Designing a minibinder against a phasin

A lone cysteine sits in a short loop of this otherwise largely helical target, a phasin family protein from Rhodospirillales. Beside that loop stretches a surface of small and hydrophobic side chains, dotted with polar ones.

Target sequence: MVAKKTTSAAAADKIEETVAAGKETVEAAVKATQDVAQKSYDQAVVLMKENAEKAQKAIYGGYDEYATLGKANYDAYVTAMNVWSKGFEAIGKELYAFSQDSVETSVEAGKSAMACKTVSDLLELQNDVSKKNYDKTIEELTKISEMSVKTANEAMKPIQDSLTGTFEKLTKPIAA

Starting minibinder: SKFEEYFRRVKEVVREVAEEFPDNPDIQRILREIEGIVETLEILVKSDSLFSQIMITINLIDLLYHLKYLKALVLKEDNN

Modelled complex:
Amino acid sequence: MVAKKTTSAAAADKIEETVAAGKETVEAAVKATQDVAQKSYDQAVVLMKENAEKAQKAIYGGYDEYATLGKANYDAYVTAMNVWSKGFEAIGKELYAFSQDSVETSVEAGKSAMACKTVSDLLELQNDVSKKNYDKTIEELTKISEMSVKTANEAMKPIQDSLTGTFEKLTKPIAA
Amino acid sequence: SKFEEYFRRVKEVVREVAEEFPDNPDIQRILREIEGIVETLEILVKSDSLFSQIMITINLIDLLYHLKYLKALVLKEDNN
């Protein structure tokens, strides 16, 4: 056996293999995020249906005119949950796109690093890439926050409209 | 799990590179940063929340960047 001496090329090969495995791990993380979002949506739909059924029974057990108010409230909750599901799906797709872009940016930074002639060039590149990654991360967090707020507002609208409609029907006198 | 197996693989590479380049302060600094990211990831994988899953993805991407930068430093040392 030749004397043990790990070269920079051997170390670089091991690092590159670890990066390649990391790309697969990122893809697994994105899929896990999508799976958790789907499970959260399914559980929320079940819970909303149970609450809507309780509200429907409380209202529907009254007069015929009030029976449609329970159904309208149930439909509003189902609509709200569909809005939540679409919002979570959009957030998941955005994270997947961000993941892909970040990997591509890292590959481009790696190619640029191989073109550097001095350690000073590499340090300067690290600073530039670190600033870009920070700016991109802040942009992504801002975008996710905006998408979350938009989703919450859109999901609340059907519920608010249903409550307004319920008050109108409950306060209207029956026409002669 | 797949994540924990990957973290173990990263830590082994960190150990090997640290032993091969003990006197390079830039490499040693990046290795410490990689260790920090892995420690954060090990905490995050213990939770099933959507927020934790998003943070896992972000930290994994940062880890990949640091690994690519480490590769560049290692190759530069060979050229010096």

The 80-residue binder has three helices and begins with its first and third against the target. Each round makes substitutions in the working design, the best so far. All structures and binding outcomes here are computed, not measured.

Round 1. Were the binder to take on L60M/L67I, the predicted result would be a loss of binding. In its third helix, Leu60 rests on the target's Thr25 and Val26, and Leu67 on Val19. Both replacements are still hydrophobic, yet the variant cannot be placed reliably on the target, so its contacts offer no explanation. Both leucines stay.

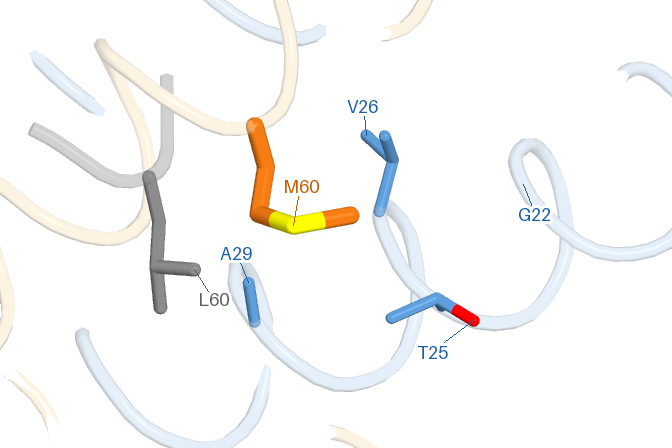
L60M beside the target's Gly22, Thr25, Val26 and Ala29, with the old side chain gray, the new one orange and target residues blue. Throughout, dashed lines are the polar contacts of just the one model drawn; the text goes by what most predictions agree on, which may be fewer bonds.

Round 2. On this prediction, Y65Q/Y69F would make binding much stronger. Both third-helix tyrosines only graze the target. Gln65 now meets the target's Ser106 and Val129 and hydrogen-bonds to Asn133, while Phe69 settles among Ala113, Leu122, Leu125, Gln126 and Val129. An amide plausibly suits the polar spot, and a ring without a hydroxyl the greasy one. The binder's Glu33 also gains a hydrogen bond to the target's Gln126. The pair enters the working design.

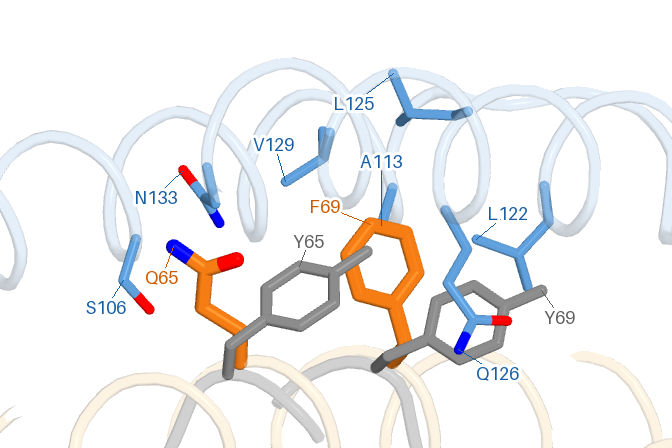
Y65Q/Y69F with the target's Ser106, Ala113, Leu122, Leu125, Gln126, Val129 and Asn133.

Round 3. Following F3L/T57F/L73Q, the binder is expected to bind far less tightly. Beforehand, Phe3 in the first helix covers the target's Thr25, Ala28 and Ala29, Thr57 touches Leu95, and Leu73 touches Leu122. No trustworthy arrangement emerges for the variant. Crowding at 57 or polarity at 73 could be responsible, and all three are dropped.

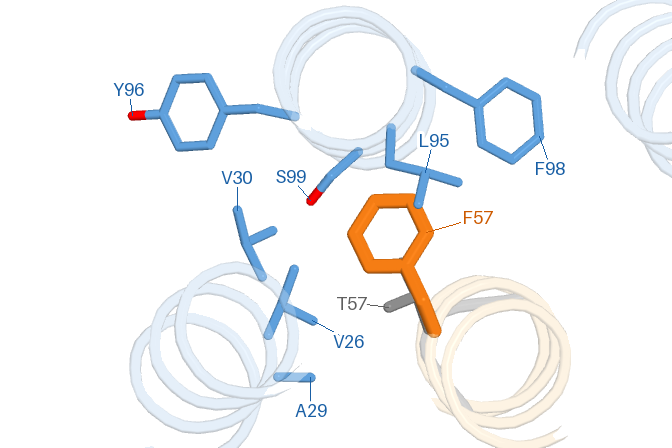
T57F among the target's Val26, Ala29, Val30 and Leu95.

Round 4. Against the working design, F3M/E33D is predicted to make a poorer binder. Met3 keeps only the target's Thr25 from the patch the ring covered. In the second helix, Asp33 loses the hydrogen bond to the target's Gln126, probably because it is a carbon shorter than glutamate. Neither is kept.

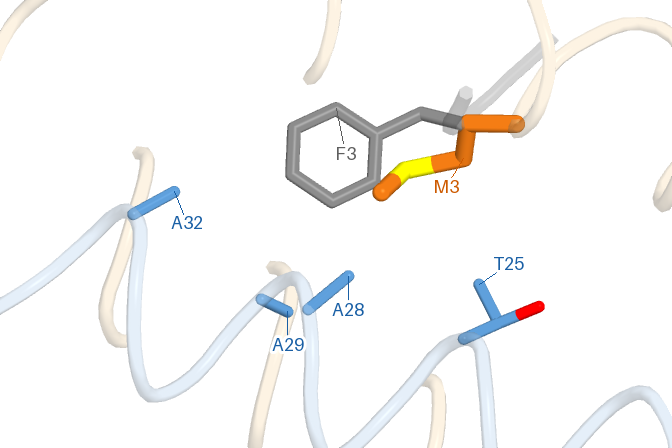
F3M near the target's Thr25, Ala28, Ala29 and Ala32.

Round 5. Compared with the working design, the binder carrying K68Q/A72W/L73I shows about the same predicted affinity. Gln68 removes a positive charge near the target's Lys23 and hydrogen-bonds to Ser106. Trp72 adds the target's Met114 to alanine's contacts, and Ile73 still meets Leu122. Losses elsewhere, including the binder's Ile54 against the target's Ile144, may cancel any benefit. The working design stands.

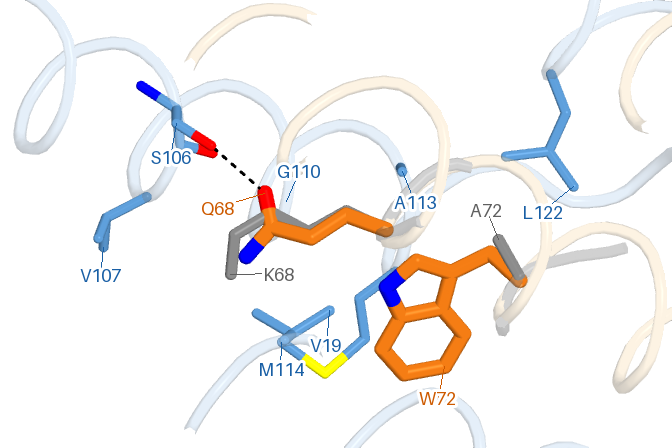
K68Q/A72W with the target's Val19, Ser106, Ala113, Met114 and Leu122.

Round 6. With S49M/I61Q, the computed result would be a loss of binding. Loop position 49 merely brushes the target's Val36 either way. Ile61, midway along the third helix, fits against the target's Val26, Ser99 and Ser102. Glutamine hydrogen-bonds to both serines, but that may not repay the cost of burying an amide, and other third-helix contacts slip. The pair is discarded.

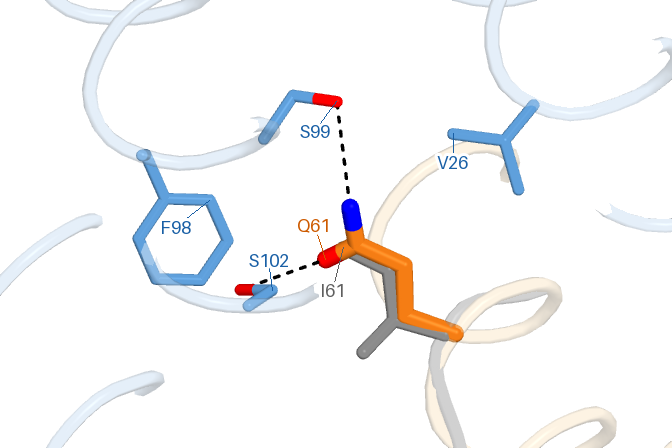
I61Q with the target's Val26, Phe98, Ser99 and Ser102.

Round 7. On this prediction, A72R/D78E would make binding much weaker. Where Ala72 touches the target's Ala113 and Leu122, arginine reaches out to hydrogen-bond with the backbone of Ala113, Met114 and Cys116. Glu78, near the binder's end, keeps the target's Ser8 but loses Lys5. Contacts reshuffle along the third helix, suggesting that the new bonds come at the expense of the wider fit. Neither is carried forward.

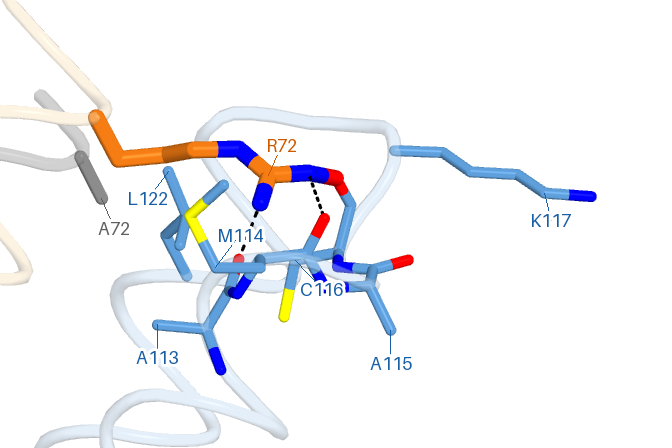
A72R beside the target's Ala113, Met114, Cys116 and Leu122.

Round 8. Following F3P/T57V/L64I, the binder is expected to bind more tightly. Valine has threonine's shape with a methyl for the hydroxyl, and Val57 adds the target's Ala29 and Val30 to Leu95, a sensible match for that nonpolar patch. Ile64 keeps the target's Gly22 and Lys23 but leaves Val19. Pro3 makes no lasting contact, so the old ring is evidently dispensable here. The binder's Lys68 also gains a salt bridge to the target's Glu16. All three join the working design, sharing the credit.

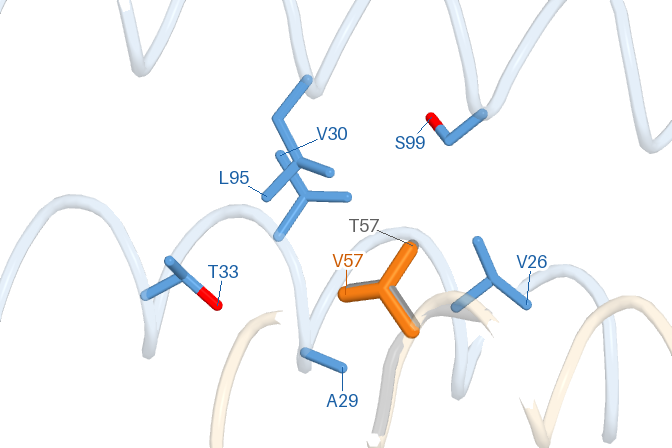
T57V among the target's Val26, Ala29, Val30, Thr33 and Leu95.

Round 9. Against the working design, E20R/A72N/K76M is predicted to make a far poorer binder. Arg20 touches the target's Thr7, as glutamate did. Asn72 brings a polar group against the target's Ala113 and Leu122, while Met76 stays beside the cysteine loop but cannot make lysine's hydrogen bonds to the Met114 and Cys116 backbone. This echoes round 7, hinting that polar side chains sit badly at 72. The set is rejected.

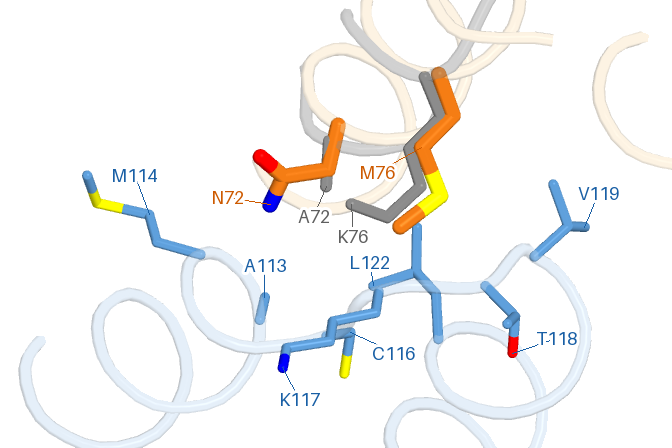
K76M and A72N with the target's Ala113, Met114, Cys116, Val119 and Leu122.

Round 10. Relative to the working design, the binder carrying I61Q/K71N shows a large loss of predicted affinity. This time Gln61 retains only the target's Val26, giving up Phe98, Ser99 and Ser102. Asn71 swaps lysine's salt bridge to the target's Glu16 for a hydrogen bond, losing the charge attraction. Both glutamine variants at 61 fare worse, which suggests a preference for a hydrophobe. Ile61 and Lys71 remain.

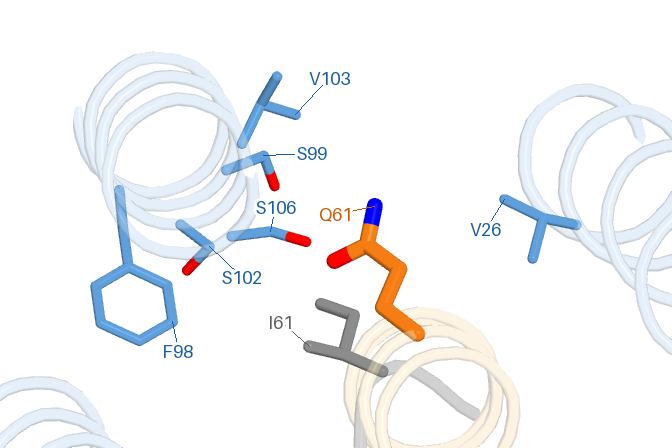
I61Q with the target's Val26, Phe98, Ser99, Ser102 and Val103.

Round 11. Were the binder to take on E16Q/D48E/I64S, the modelled result would be a loss of binding. In the first helix, Gln16 reduces a salt bridge with the target's Lys14 to a hydrogen bond. Loop position 48 stays peripheral. Ser64 loses the target's Gly22 and Lys23, and since glycine has no side chain, a small partner probably leaves a gap. None is adopted.

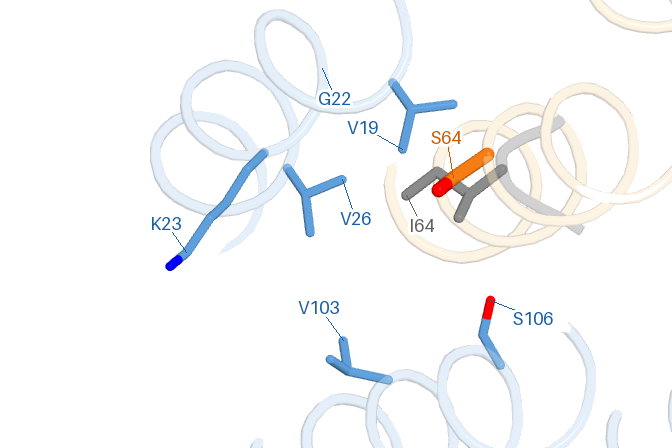
I64S near the target's Val19, Gly22, Lys23 and Ser106.

Round 12. On this prediction, E16H/K76R would make binding hardly different. His16 gives up the salt bridge to the target's Lys14, while Arg76 shifts its backbone hydrogen bonds from the target's Met114 and Cys116 to Cys116 and Lys117. That bridge therefore looks optional, pointing to Ser64 as the likelier problem in round 11. The working design is unchanged.

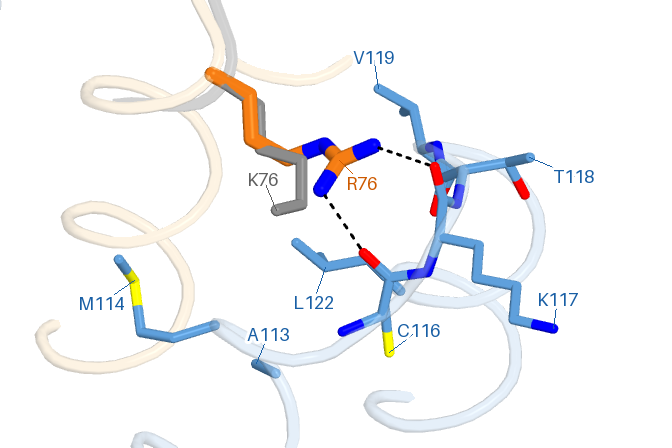
K76R beside the target's Met114, Cys116, Lys117, Thr118 and Val119.

Round 13. Following E20A/I54L, the binder is expected to bind about as tightly as before. Ala20 largely lets go of the target's Thr7. Leu54, early in the third helix, keeps the target's Leu95 and exchanges Ile144 for Thr33. One branched hydrophobe seems to serve about as well as the other, and neither substitution is taken up.

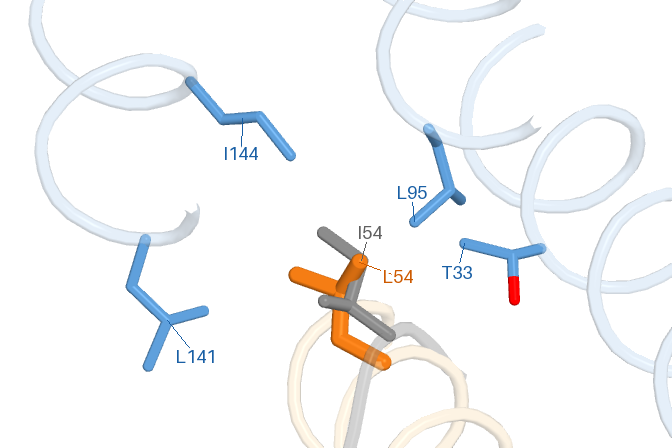
I54L among the target's Thr33, Leu95, Leu141 and Ile144.

Round 14. Against the working design, L50F/L67Y is predicted to make a poorer binder. Leu50 has little contact, whereas Phe50 reaches the target's Thr33, Phe88 and Ile91. Tyr67 meets the same target residues as leucine: Ile15, Thr18 and Val19. Its bulk may disturb the binder's neighboring Lys68, which loses the target's Val19, but the contacts do not clearly explain the decline. The leucines stay.

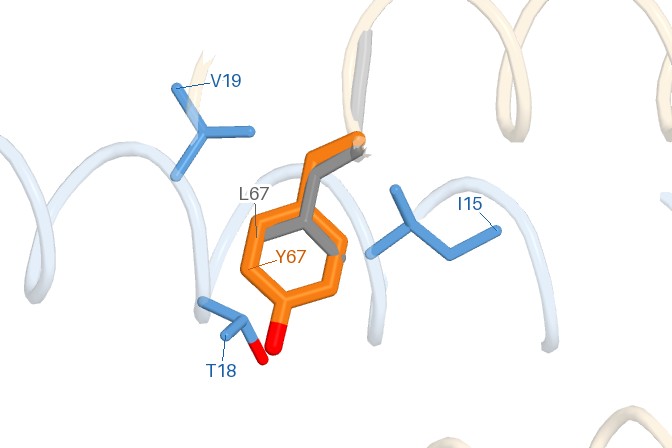
L67Y against the target's Ile15, Thr18 and Val19.

Round 15. Compared with the working design, the binder carrying E33L/L60Y shows a steep drop in predicted affinity. Leu33 cannot hydrogen-bond to the target's Gln126. Tyr60 trades the target's Val26 for Ala29, and the binder's Tyr6 comes away from Thr25, perhaps displaced by the new ring. Both positions have appeared in weaker variants before, so either could be responsible. The pair is set aside.

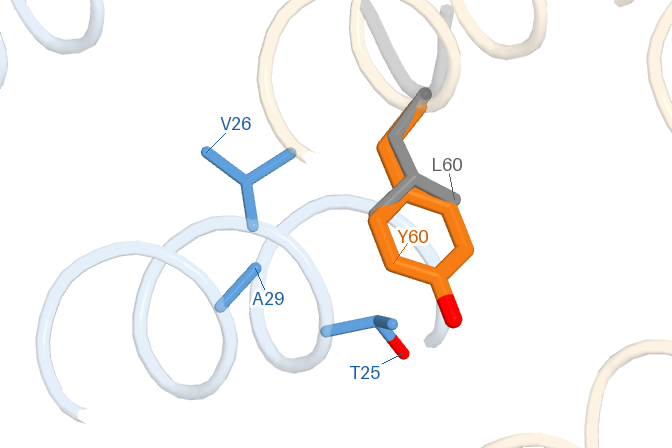
L60Y beside the target's Thr25, Val26 and Ala29.

Round 16. With R9Q/V13L/K76M, the computed result would be little change in binding. In the first helix, position 9 remains marginal, while the longer Leu13 reaches the target's Lys14, Ile15 and Thr18. Met76 again forfeits the backbone hydrogen bonds but lies along the target's Cys116, Thr118, Val119 and Leu122. Its tolerance here shifts suspicion in round 9 toward Asn72 or Arg20. The working design holds.

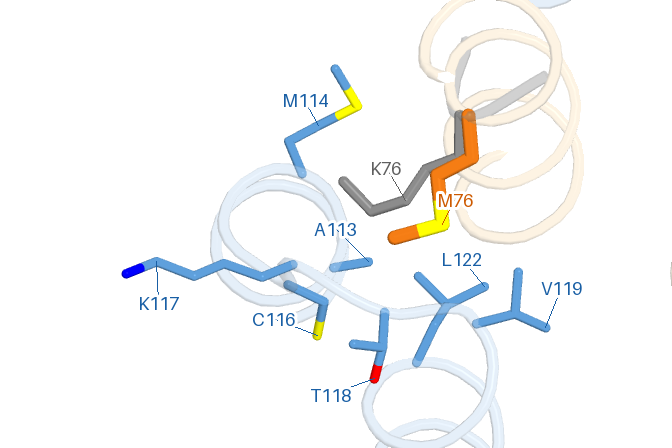
K76M with the target's Cys116, Thr118, Val119 and Leu122.

Round 17. On this prediction, Y6H/K68L would make binding stronger. His6 loses tyrosine's hydrogen bond to the target's Thr18 backbone but still covers Thr18, Ala21, Gly22 and Thr25. Leu68 gives up the salt bridge to the target's Glu16 and keeps Val19 and Val107. Placing a hydrophobe between those valines may be worth more than the charge pair, although histidine's share cannot be separated. Both are kept.

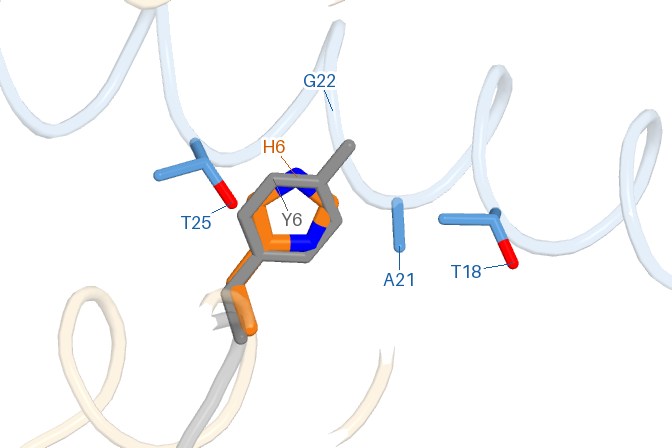
Y6H against the target's Thr18, Ala21, Gly22 and Thr25.

The best design overall carries F3P/Y6H/T57V/L64I/Y65Q/K68L/Y69F. It has a confidently modelled interface and is predicted to bind far better than the start.

Final sequence: SKPEEHFRRVKEVVREVAEEFPDNPDIQRILREIEGIVETLEILVKSDSLFSQIMIVINLIDLIQHLLFLKALVLKEDNN

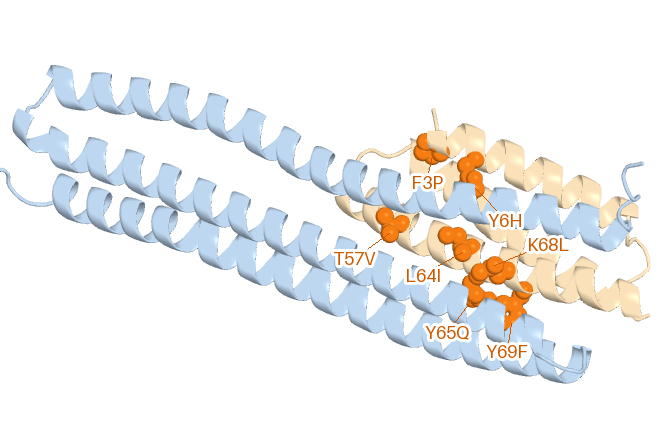
The whole final complex, with the target pale blue, the binder pale orange and side chains that differ from the start as orange spheres.

What does this target want? The predictions favor a third helix lined with medium-sized hydrophobes: Val57 against the target's Ala29, Val30 and Leu95, Leu60 and Ile61 around Val26, Ile64 over Gly22, and Leu67 and Leu68 around Val19. The binder's Phe69 supplies a nonpolar ring beside the target's Leu122 and Leu125, and His6 a flat one over Gly22. The favored polar pairings are the binder's Gln65 with the target's Asn133, Glu33 with Gln126, and Lys71 with Glu16. Binder positions 16, 54 and 76 appear more forgiving.

Since substitutions always came in groups, the cautions are inferences. The predictions argue against large rings at binder positions 57, 60 and 67, polar side chains at 61 and 72, a small residue at 64, and shortening or removing the acid at 33. Here, a close hydrophobic fit seems to count for more than extra hydrogen bonds.